# Fitting a nanobody to a phage head-tail adaptor

In the middle of an exposed strand on our target, a phage head-tail adaptor protein, sits a glycine. With no side chain, it leaves an open patch of backbone between a leucine and a valine. Here we follow a series of nanobody variants at this site, each compared with the best so far, the working design. Every structure and every effect on binding is a computer prediction, presumably a reasonable guess, and none has been measured.

Target sequence: MKAPHFNRKLVLEAPQRVSDGAGGFSEVWQALGVIWGEVLPRGAGREVEASELKLKITVRATPQGAPSRPTAAMRFRDVERLYRIEAVTEAEAAGRYLVCFAKEEVGA

Starting nanobody: QLQLVESGGGLVQAGGSMRLSCAASGSISDYFMGWHRQAPGKQRELVAAIFDGSTWYDDSVKGRFTISRDNTKNTVYLQMNSLKVEDTAVYYCARGDDLFGRGYDYWGQGTQVTVSS

The two are predicted to dock like this:
């Protein structure tokens, strides 16, 4: 595996259920940490399904059990762009990197 | 080198209110800013944090404490309402890159909050 180029400042966010004061809950995205990553497109498709951009995002592995370790329930925020994480795997380089397979969500 | 200075602590009766301030000697706008507290004989704990409009509160203070910041003054505030005796602690301001744990690299000296019954 070639060494990643960590040039994107990303904010890792997790969904949180917050009481709305009326007996229900709303979902908000809680920032967990700032992490630098390499963001690359997945797949070679030209303009195929432009609304579903798929990405490979590589970051340095945070310790197992750390609250700021990416999981499939989380997302990355790159300023105004949102990358929903679909799967996370450890890279073969002695587990020093995490590879996050993600999809860019259209801004709402 | 960044310096953080807390102020606003003191003695307050249970049920009362108090506002803490944390003045930073440098920018806070791209960092997690957290208020931690340490009661005698207990470990330091995060009670509230703010990053880019996102706030987090420990369950023990939700609905009573409000964190806010003024990036132009490099100042973070903790408004504490409905104070309880168990809120008695030294309150520390911190700056870091992570919400929890070892993510806070800069710490103030602390301000004492004492809630009397």
């Amino acid at each position: 595996m070639k060494a990643p180029h960590f040039n994107r400042k990303l904010v890792l966010e997790a969904p949180q259920r917050v009481s709305d004061g009326a007996g229900g809950f709303s979902e908000v995205w809680q920032a967990l940490g700032v992490i630098w990553g390499e963001v690359l497109p997945r797949g070679a498709g030209r303009e195929v399904e432009a609304s579903e951009l798929k990405l490979k995002i590589t970051v340095r592995a945070t310790p197992q059990g750390a609250p700021s370790r990416p999981t499939a329930a989380m997302r990355f925020r790159d300023v105004e762009r949102l990358y929903r994480i679909e799967a996370v795997t450890e890279a073969e380089a002695a587990g020093r990197y995490l590879v996050c397979f993600a999809k860019e969500e259209v801004g709402a | 080198q960044l310096q953080l200075v807390e102020s606003g602590g003191g003695l307050v009766q249970a049920g009362g209110s108090m506002r803490l301030s944390c003045a930073a000697s440098g920018s806070i706008s791209d960092y997690f800013m957290g208020w931690h507290r340490q009661a005698p004989g207990k470990q330091r704990e995060l009670v509230a944090a703010i990053f880019d409009g996102s706030t987090w509160y420990d369950d023990s203070v939700k609905g009573r404490f409000t964190i806010s910041r003024d990036n132009t003054k490099n100042t973070v505030y903790l408004q504490m309402n409905s104070l309880k005796v168990e809120d008695t602690a030294v309150y520390y301001c911190a700056r870091g890159d992570d919400l929890f744990g070892r993510g806070y690299d800069y710490w103030g000296q602390g301000t004492q909050v004492t809630v009397s019954s």

Residues are numbered sequentially along each chain, without an antibody numbering scheme. All mutations are in the nanobody.

At the start, all three binding loops meet the target. In CDR1, Phe32 lies over the target's Ala31, Leu32 and Gly33. CDR2 reaches the target's Val11, Gln30, Ala31, Val34 and Arg77. CDR3 pairs its backbone with the target's Leu32 and Val34 and rests against Pro67 in a nearby target loop.

## 1. Asp52Glu and Thr55Tyr

With Asp52Glu and Thr55Tyr in CDR2, the variant is about as good a predicted binder as the start. Glutamate is a carbon longer than aspartate but has the same charge, and it keeps the salt bridge to the target's Arg77. Position 55 only grazes the target's Gln30 with either side chain. Neither mutation is kept.

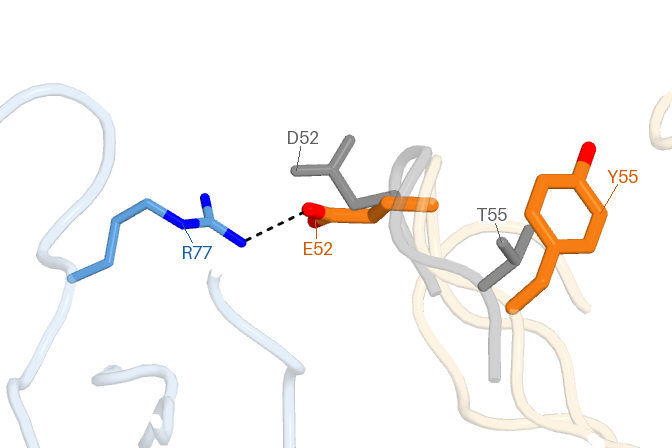
Asp52Glu and Thr55Tyr with the target's Arg77, showing old side chains in gray, new ones in orange and target residues in blue. Only one of the repeated predictions is pictured each time, with dashes for its possible hydrogen bonds; the discussion ignores those that don't recur across predictions.

## 2. Ser54Leu and Asp98Tyr

Combining Ser54Leu in CDR2 with Asp98Tyr in CDR3 gives a far poorer predicted binder. Ser54 hydrogen-bonds to the target's Gln30 and the backbone of Ala31, which a leucine side chain cannot do. Asp98 sits loosely beside the target's Gly33 and Ser68, where tyrosine adds considerable bulk. The variant cannot be placed reliably on the target, and either change could be responsible.

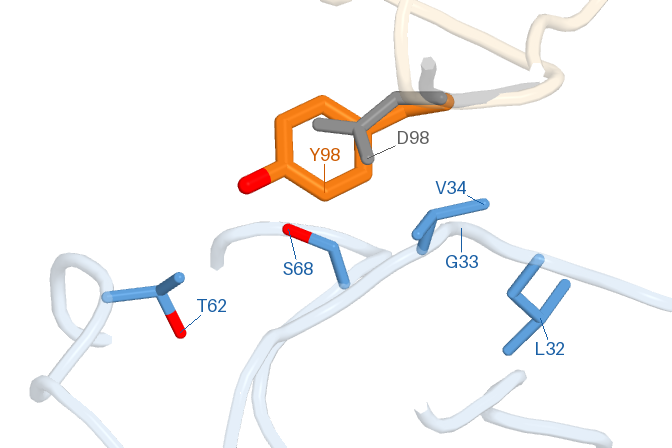
Asp98Tyr beside the target's Leu32, Gly33, Val34 and Ser68.

## 3. Asp52Thr and Ser54Trp

The CDR2 pair Asp52Thr and Ser54Trp makes a much poorer predicted binder. Threonine lacks the charge that pairs with the target's Arg77, and tryptophan puts a large ring where serine bonds to the target strand. No trustworthy complex emerges, so the loss of these polar contacts is only a likely explanation.

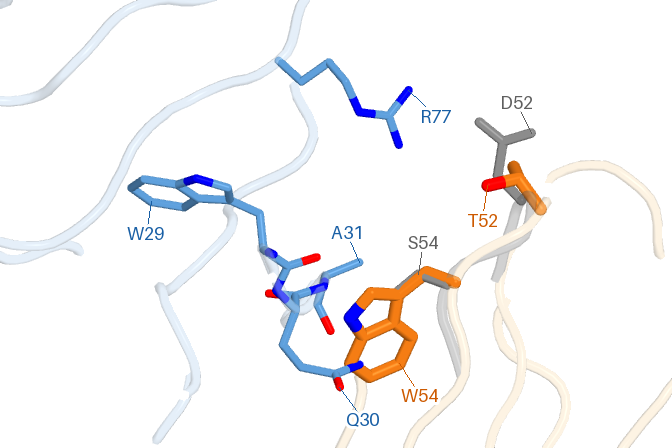
Ser54Trp and Asp52Thr, laid onto the working design's pose, with the target's Trp29, Gln30, Ala31 and Arg77.

## 4. Leu99Phe and Arg102Asn

In CDR3, Leu99Phe and Arg102Asn yield a far poorer predicted binder. Leu99 nestles against the target's Gln30 and Leu32 and shares a backbone hydrogen bond with the latter, while Arg102 merely brushes the target's Pro63. A rigid ring may fit badly in leucine's place, but the variant's position is uncertain and the lost charge could also matter.

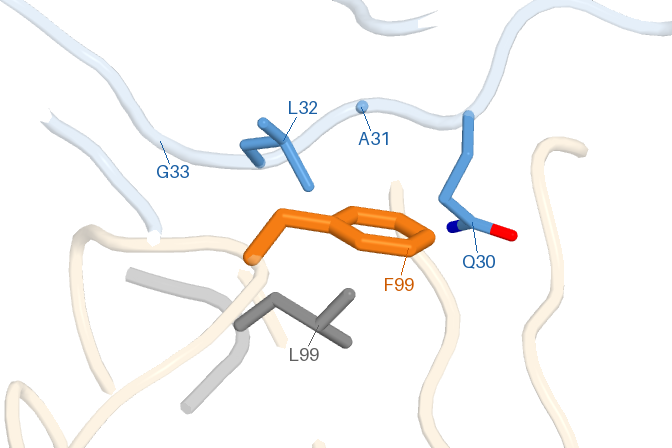
Leu99Phe, overlaid on the working design's pose, with target residues Gln30 to Gly33.

## 5. Asp30Ser and Asp98Ser

A variant carrying Asp30Ser in CDR1 and Asp98Ser in CDR3 is a much poorer predicted binder, with no dependable placement. Both aspartates make only glancing contact, Asp30 with the target's Lys9 and Asp98 around its Gly33. These contacts do not explain so large a drop.

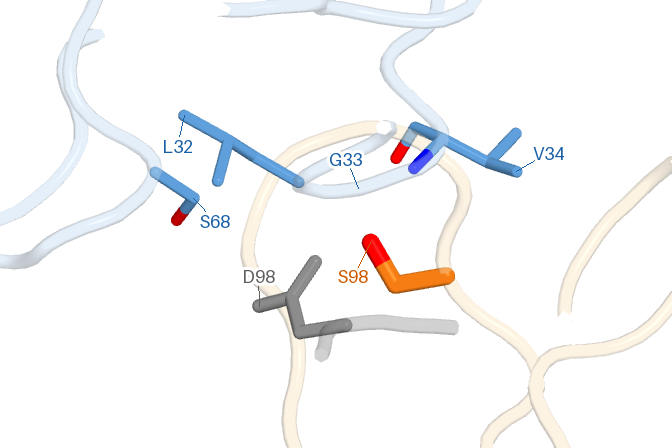
Asp98Ser, laid onto the working design's pose, with the target's Leu32, Gly33, Val34 and Ser68.

## 6. Asp30Gln and Trp56Leu

Asp30Gln in CDR1 and Trp56Leu in CDR2 together produce a far poorer predicted binder. Glutamine removes a negative charge near the target's Lys9, and leucine replaces the broad ring that leans on the target's Gln30. Either loss might explain why the nanobody no longer settles into a clear position.

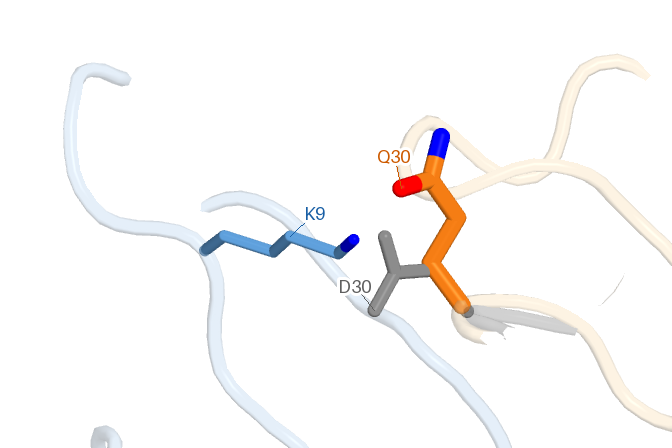
Asp30Gln next to the target's Lys9.

## 7. Asp98Leu

On its own, Asp98Leu in CDR3 makes the nanobody a much poorer predicted binder. The aspartate only skims the target's Leu32, Gly33, Val34 and Ser68, yet with leucine there is no convincing complex. A lightly engaged position can evidently be sensitive, and simply making this one hydrophobic does not help.

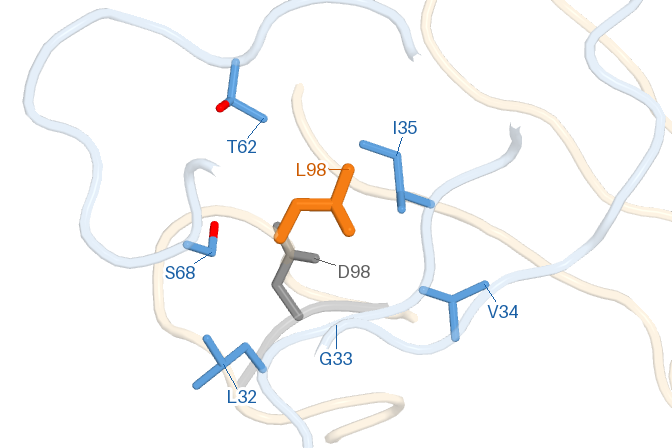
Asp98Leu with target residues Leu32 to Ile35, Thr62 and Ser68.

## 8. Phe32Tyr and Leu99Gln

Phe32Tyr in CDR1 comes with Leu99Gln in CDR3, and the result is a far poorer predicted binder. Both original side chains are nonpolar and press against the target's Leu32. Burying a hydroxyl or an amide there without a bonding partner would probably be costly, though the new contacts are too uncertain to read.

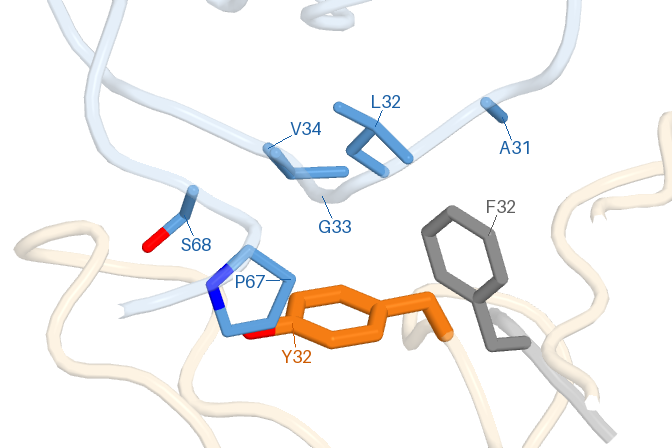
Phe32Tyr with target residues Ala31 to Val34, Pro67 and Ser68.

## 9. Leu99Gly and Phe100Tyr

The neighbouring CDR3 mutations Leu99Gly and Phe100Tyr give a much poorer predicted binder that cannot be positioned with confidence. Glycine removes the side chain covering the target's Gln30 and Leu32 and may loosen the paired backbone. Tyrosine adds a hydroxyl to the ring that rests on the target's Pro67. Their effects cannot be separated.

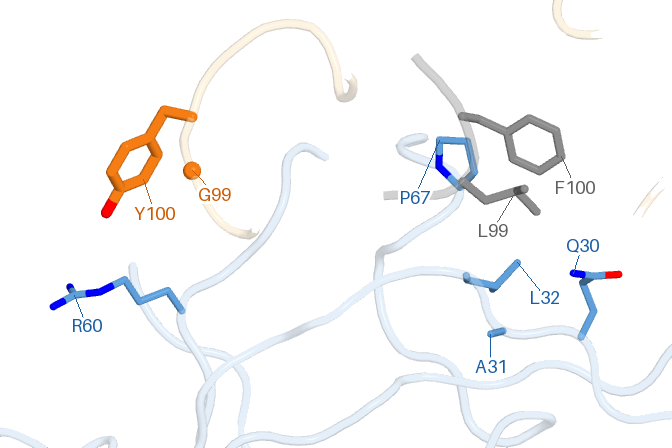
Phe100Tyr and Leu99Gly, overlaid on the working design's pose, with the target's Gln30, Leu32, Arg60 and Pro67.

## 10. Phe51Tyr and Thr55Leu

With Phe51Tyr and Thr55Leu in CDR2, the nanobody is a poorer predicted binder. Phe51 sits against the target's Val11 and Val34, whereas Thr55 hardly reaches the target. Valine side chains offer a hydroxyl nothing to bond with, which makes tyrosine the likelier cause, although there is no reliable structure to check. The start remains the working design.

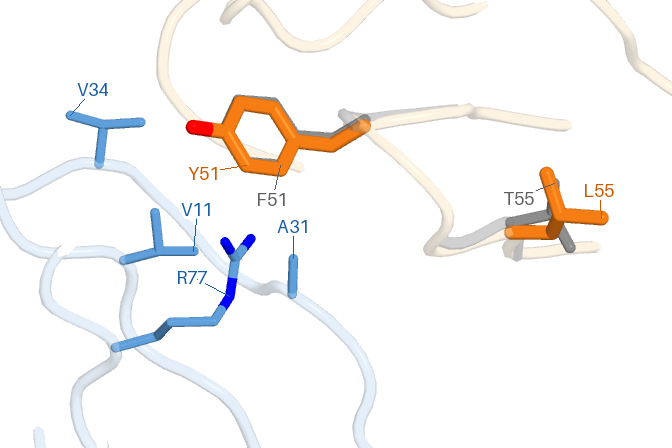
Phe51Tyr and Thr55Leu with the target's Val11, Ala31, Val34 and Arg77.

## 11. Asp97Glu and Asp98Phe

Changing CDR3 with Asp97Glu and Asp98Phe gives a better predicted binder. Position 97 keeps its backbone hydrogen bond to the target's Val34. Where Asp98 made little contact, Phe98 lies against the target's Gly33, Ile35 and Ser68. Elsewhere, the nanobody's Asp30 gains a salt bridge to the target's Lys9.

A flat ring may cover the open space over a glycine in a way that the branched leucine of variant 7 cannot, though Glu97 could contribute too. Both mutations enter the working design.

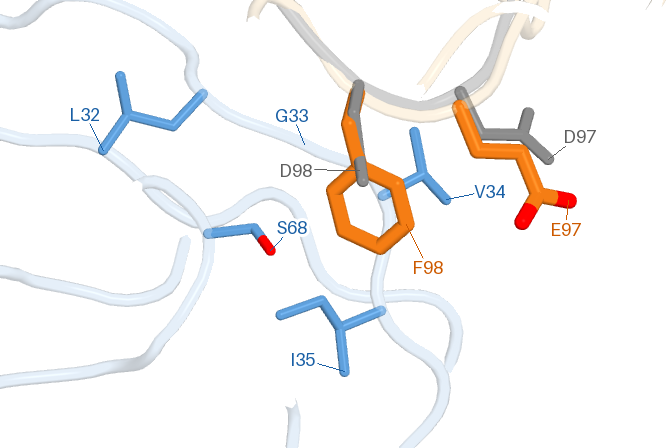
Asp98Phe and Asp97Glu with target residues Leu32 to Ile35 and Ser68.

## 12. Ser54Ile and Phe98Tyr

Ser54Ile in CDR2 plus Phe98Tyr in CDR3 makes a far poorer predicted binder, with no well-defined complex. Isoleucine cannot reproduce serine's hydrogen bond to the target's Gln30, and tyrosine's hydroxyl may crowd the spot by the target's Gly33, Ile35 and Ser68. As in variant 2, Tyr98 arrives with a hydrophobic residue at 54, so the cause stays ambiguous.

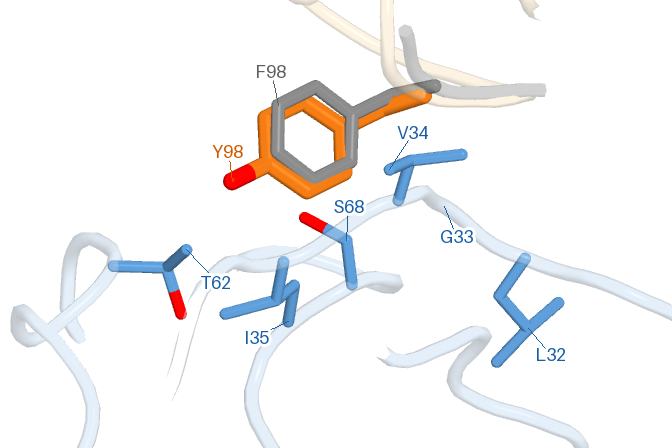
Phe98Tyr with the target's Gly33, Ile35, Thr62 and Ser68.

## 13. Glu97Leu

The single CDR3 mutation Glu97Leu yields a better predicted binder. The backbone hydrogen bond to the target's Val34 survives, and the leucine side chain now also packs against that valine. The gain probably comes from giving a nonpolar target residue a nonpolar neighbour. Leu97 is carried forward.

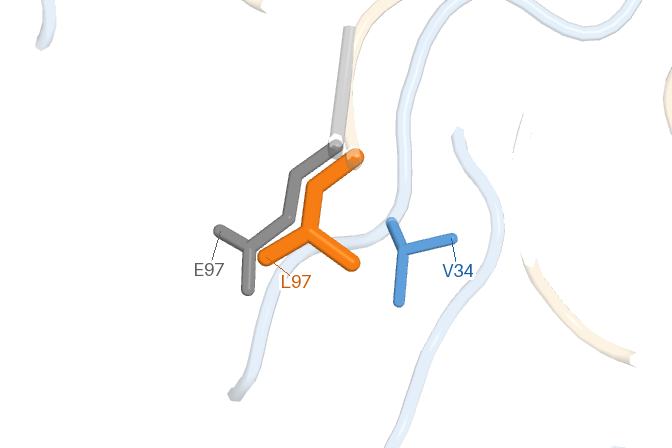
Glu97Leu beside the target's Val34.

## 14. Phe32Ile and Leu97Ile

With Phe32Ile in CDR1 and Leu97Ile in CDR3, the variant is a much poorer predicted binder. It gives up the ring that spans the target's Ala31, Leu32 and Gly33. Isoleucine also branches close to the backbone, which might disturb the pairing of position 97 with the target's Val34. Both explanations are tentative, since the binding geometry is unresolved.

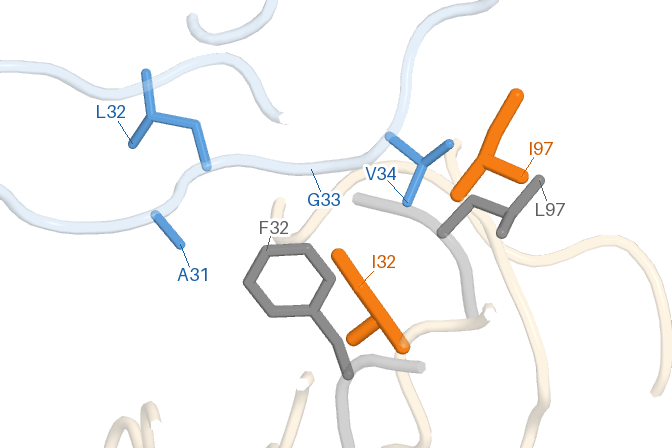
Phe32Ile and Leu97Ile with target residues Ala31 to Val34.

## 15. Asp52Glu and Ser54Asn

Back in CDR2, Asp52Glu and Ser54Asn produce a better predicted binder. In the working design, Asp52 no longer holds a steady contact, and the longer glutamate restores the salt bridge to the target's Arg77. Asn54 keeps serine's hydrogen bonds to the target's Gln30 and Ala31, packs against both, and also bonds to the backbone of Trp29. The nanobody's Phe51 loses a contact with the target's Ala31.

Asp52Glu brings no clear gain in variant 1, which hints that the amide matters, but the surrounding sequence differs. Both mutations are kept.

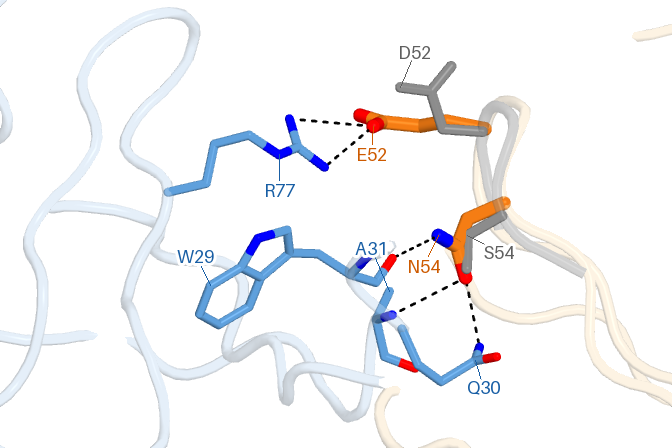
Ser54Asn and Asp52Glu with the target's Trp29, Gln30, Ala31 and Arg77.

## 16. Phe32Thr and Phe98Arg

Pairing Phe32Thr in CDR1 with Phe98Arg in CDR3 leaves a far poorer predicted binder. Both rings that touch the target's Gly33 are gone, replaced by a small polar side chain and a long charged one. Neither seems suited to this largely nonpolar patch, and no credible arrangement is predicted.

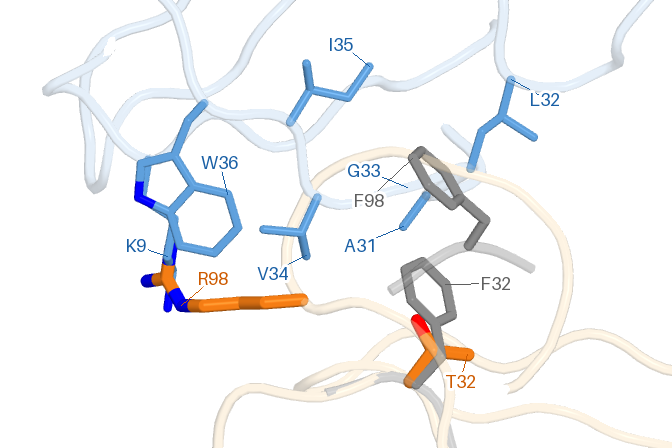
Phe98Arg and Phe32Thr, laid onto the working design's pose, with the target's Lys9 and Ala31 to Trp36.

## 17. Asp30Tyr and Trp56Lys

Asp30Tyr in CDR1 and Trp56Lys in CDR2 give a much poorer predicted binder. The salt bridge to the target's Lys9 disappears, and Tyr30 only brushes that lysine and Val34. Lys56 still lies against the target's Gln30, as tryptophan does. The lost charge pair is the most visible explanation, though losing the ring may add to the cost.

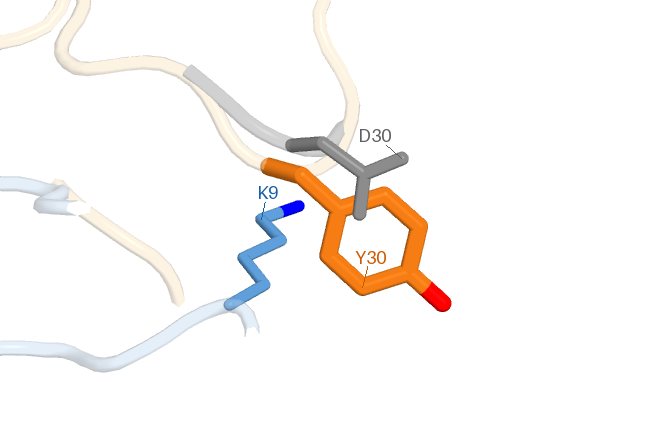
Asp30Tyr next to the target's Lys9.

## What this target wants

The best design is variant 15, which differs from the start by Asp52Glu, Ser54Asn, Asp97Leu and Asp98Phe. It is a far better predicted binder than the start, and its interface is modelled with moderate confidence.

Final nanobody: QLQLVESGGGLVQAGGSMRLSCAASGSISDYFMGWHRQAPGKQRELVAAIFEGNTWYDDSVKGRFTISRDNTKNTVYLQMNSLKVEDTAVYYCARGLFLFGRGYDYWGQGTQVTVSS

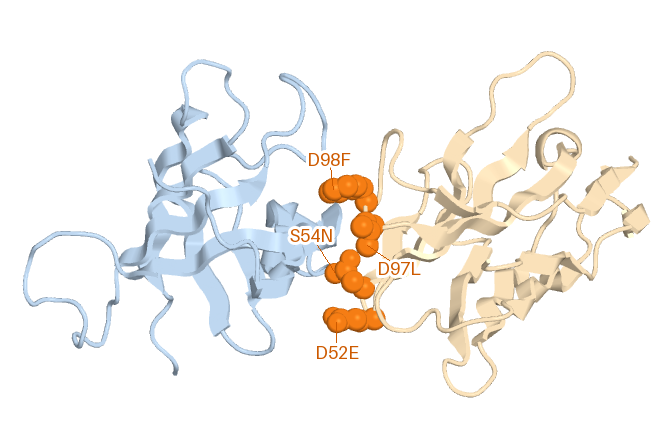
The final complex, with the target in pale blue, the nanobody in pale orange and the side chains that differ from the start as orange spheres.

The predictions favor a nonpolar centre built along the target strand. The nanobody's Leu97 and Leu99 combine backbone hydrogen bonds with side-chain packing at the target's Val34 and Leu32. Phenylalanines at 32 and 98 cover the target's Gly33, while those at 51 and 100 extend the contact to its Val11 and Pro67.

Around that centre, they favor matched polar groups: acids at 30 and 52 facing the target's Lys9 and Arg77, and a compact hydrogen-bonding residue at 54, with Trp56 nearby against the target's Gln30.

They disfavor leucine at 98, at least in the starting sequence. The other warnings come from paired mutations and are less certain: avoid large hydrophobic residues at 54, replacing Asp30, Trp56 or Leu99, and swapping the interface phenylalanines, even for tyrosine.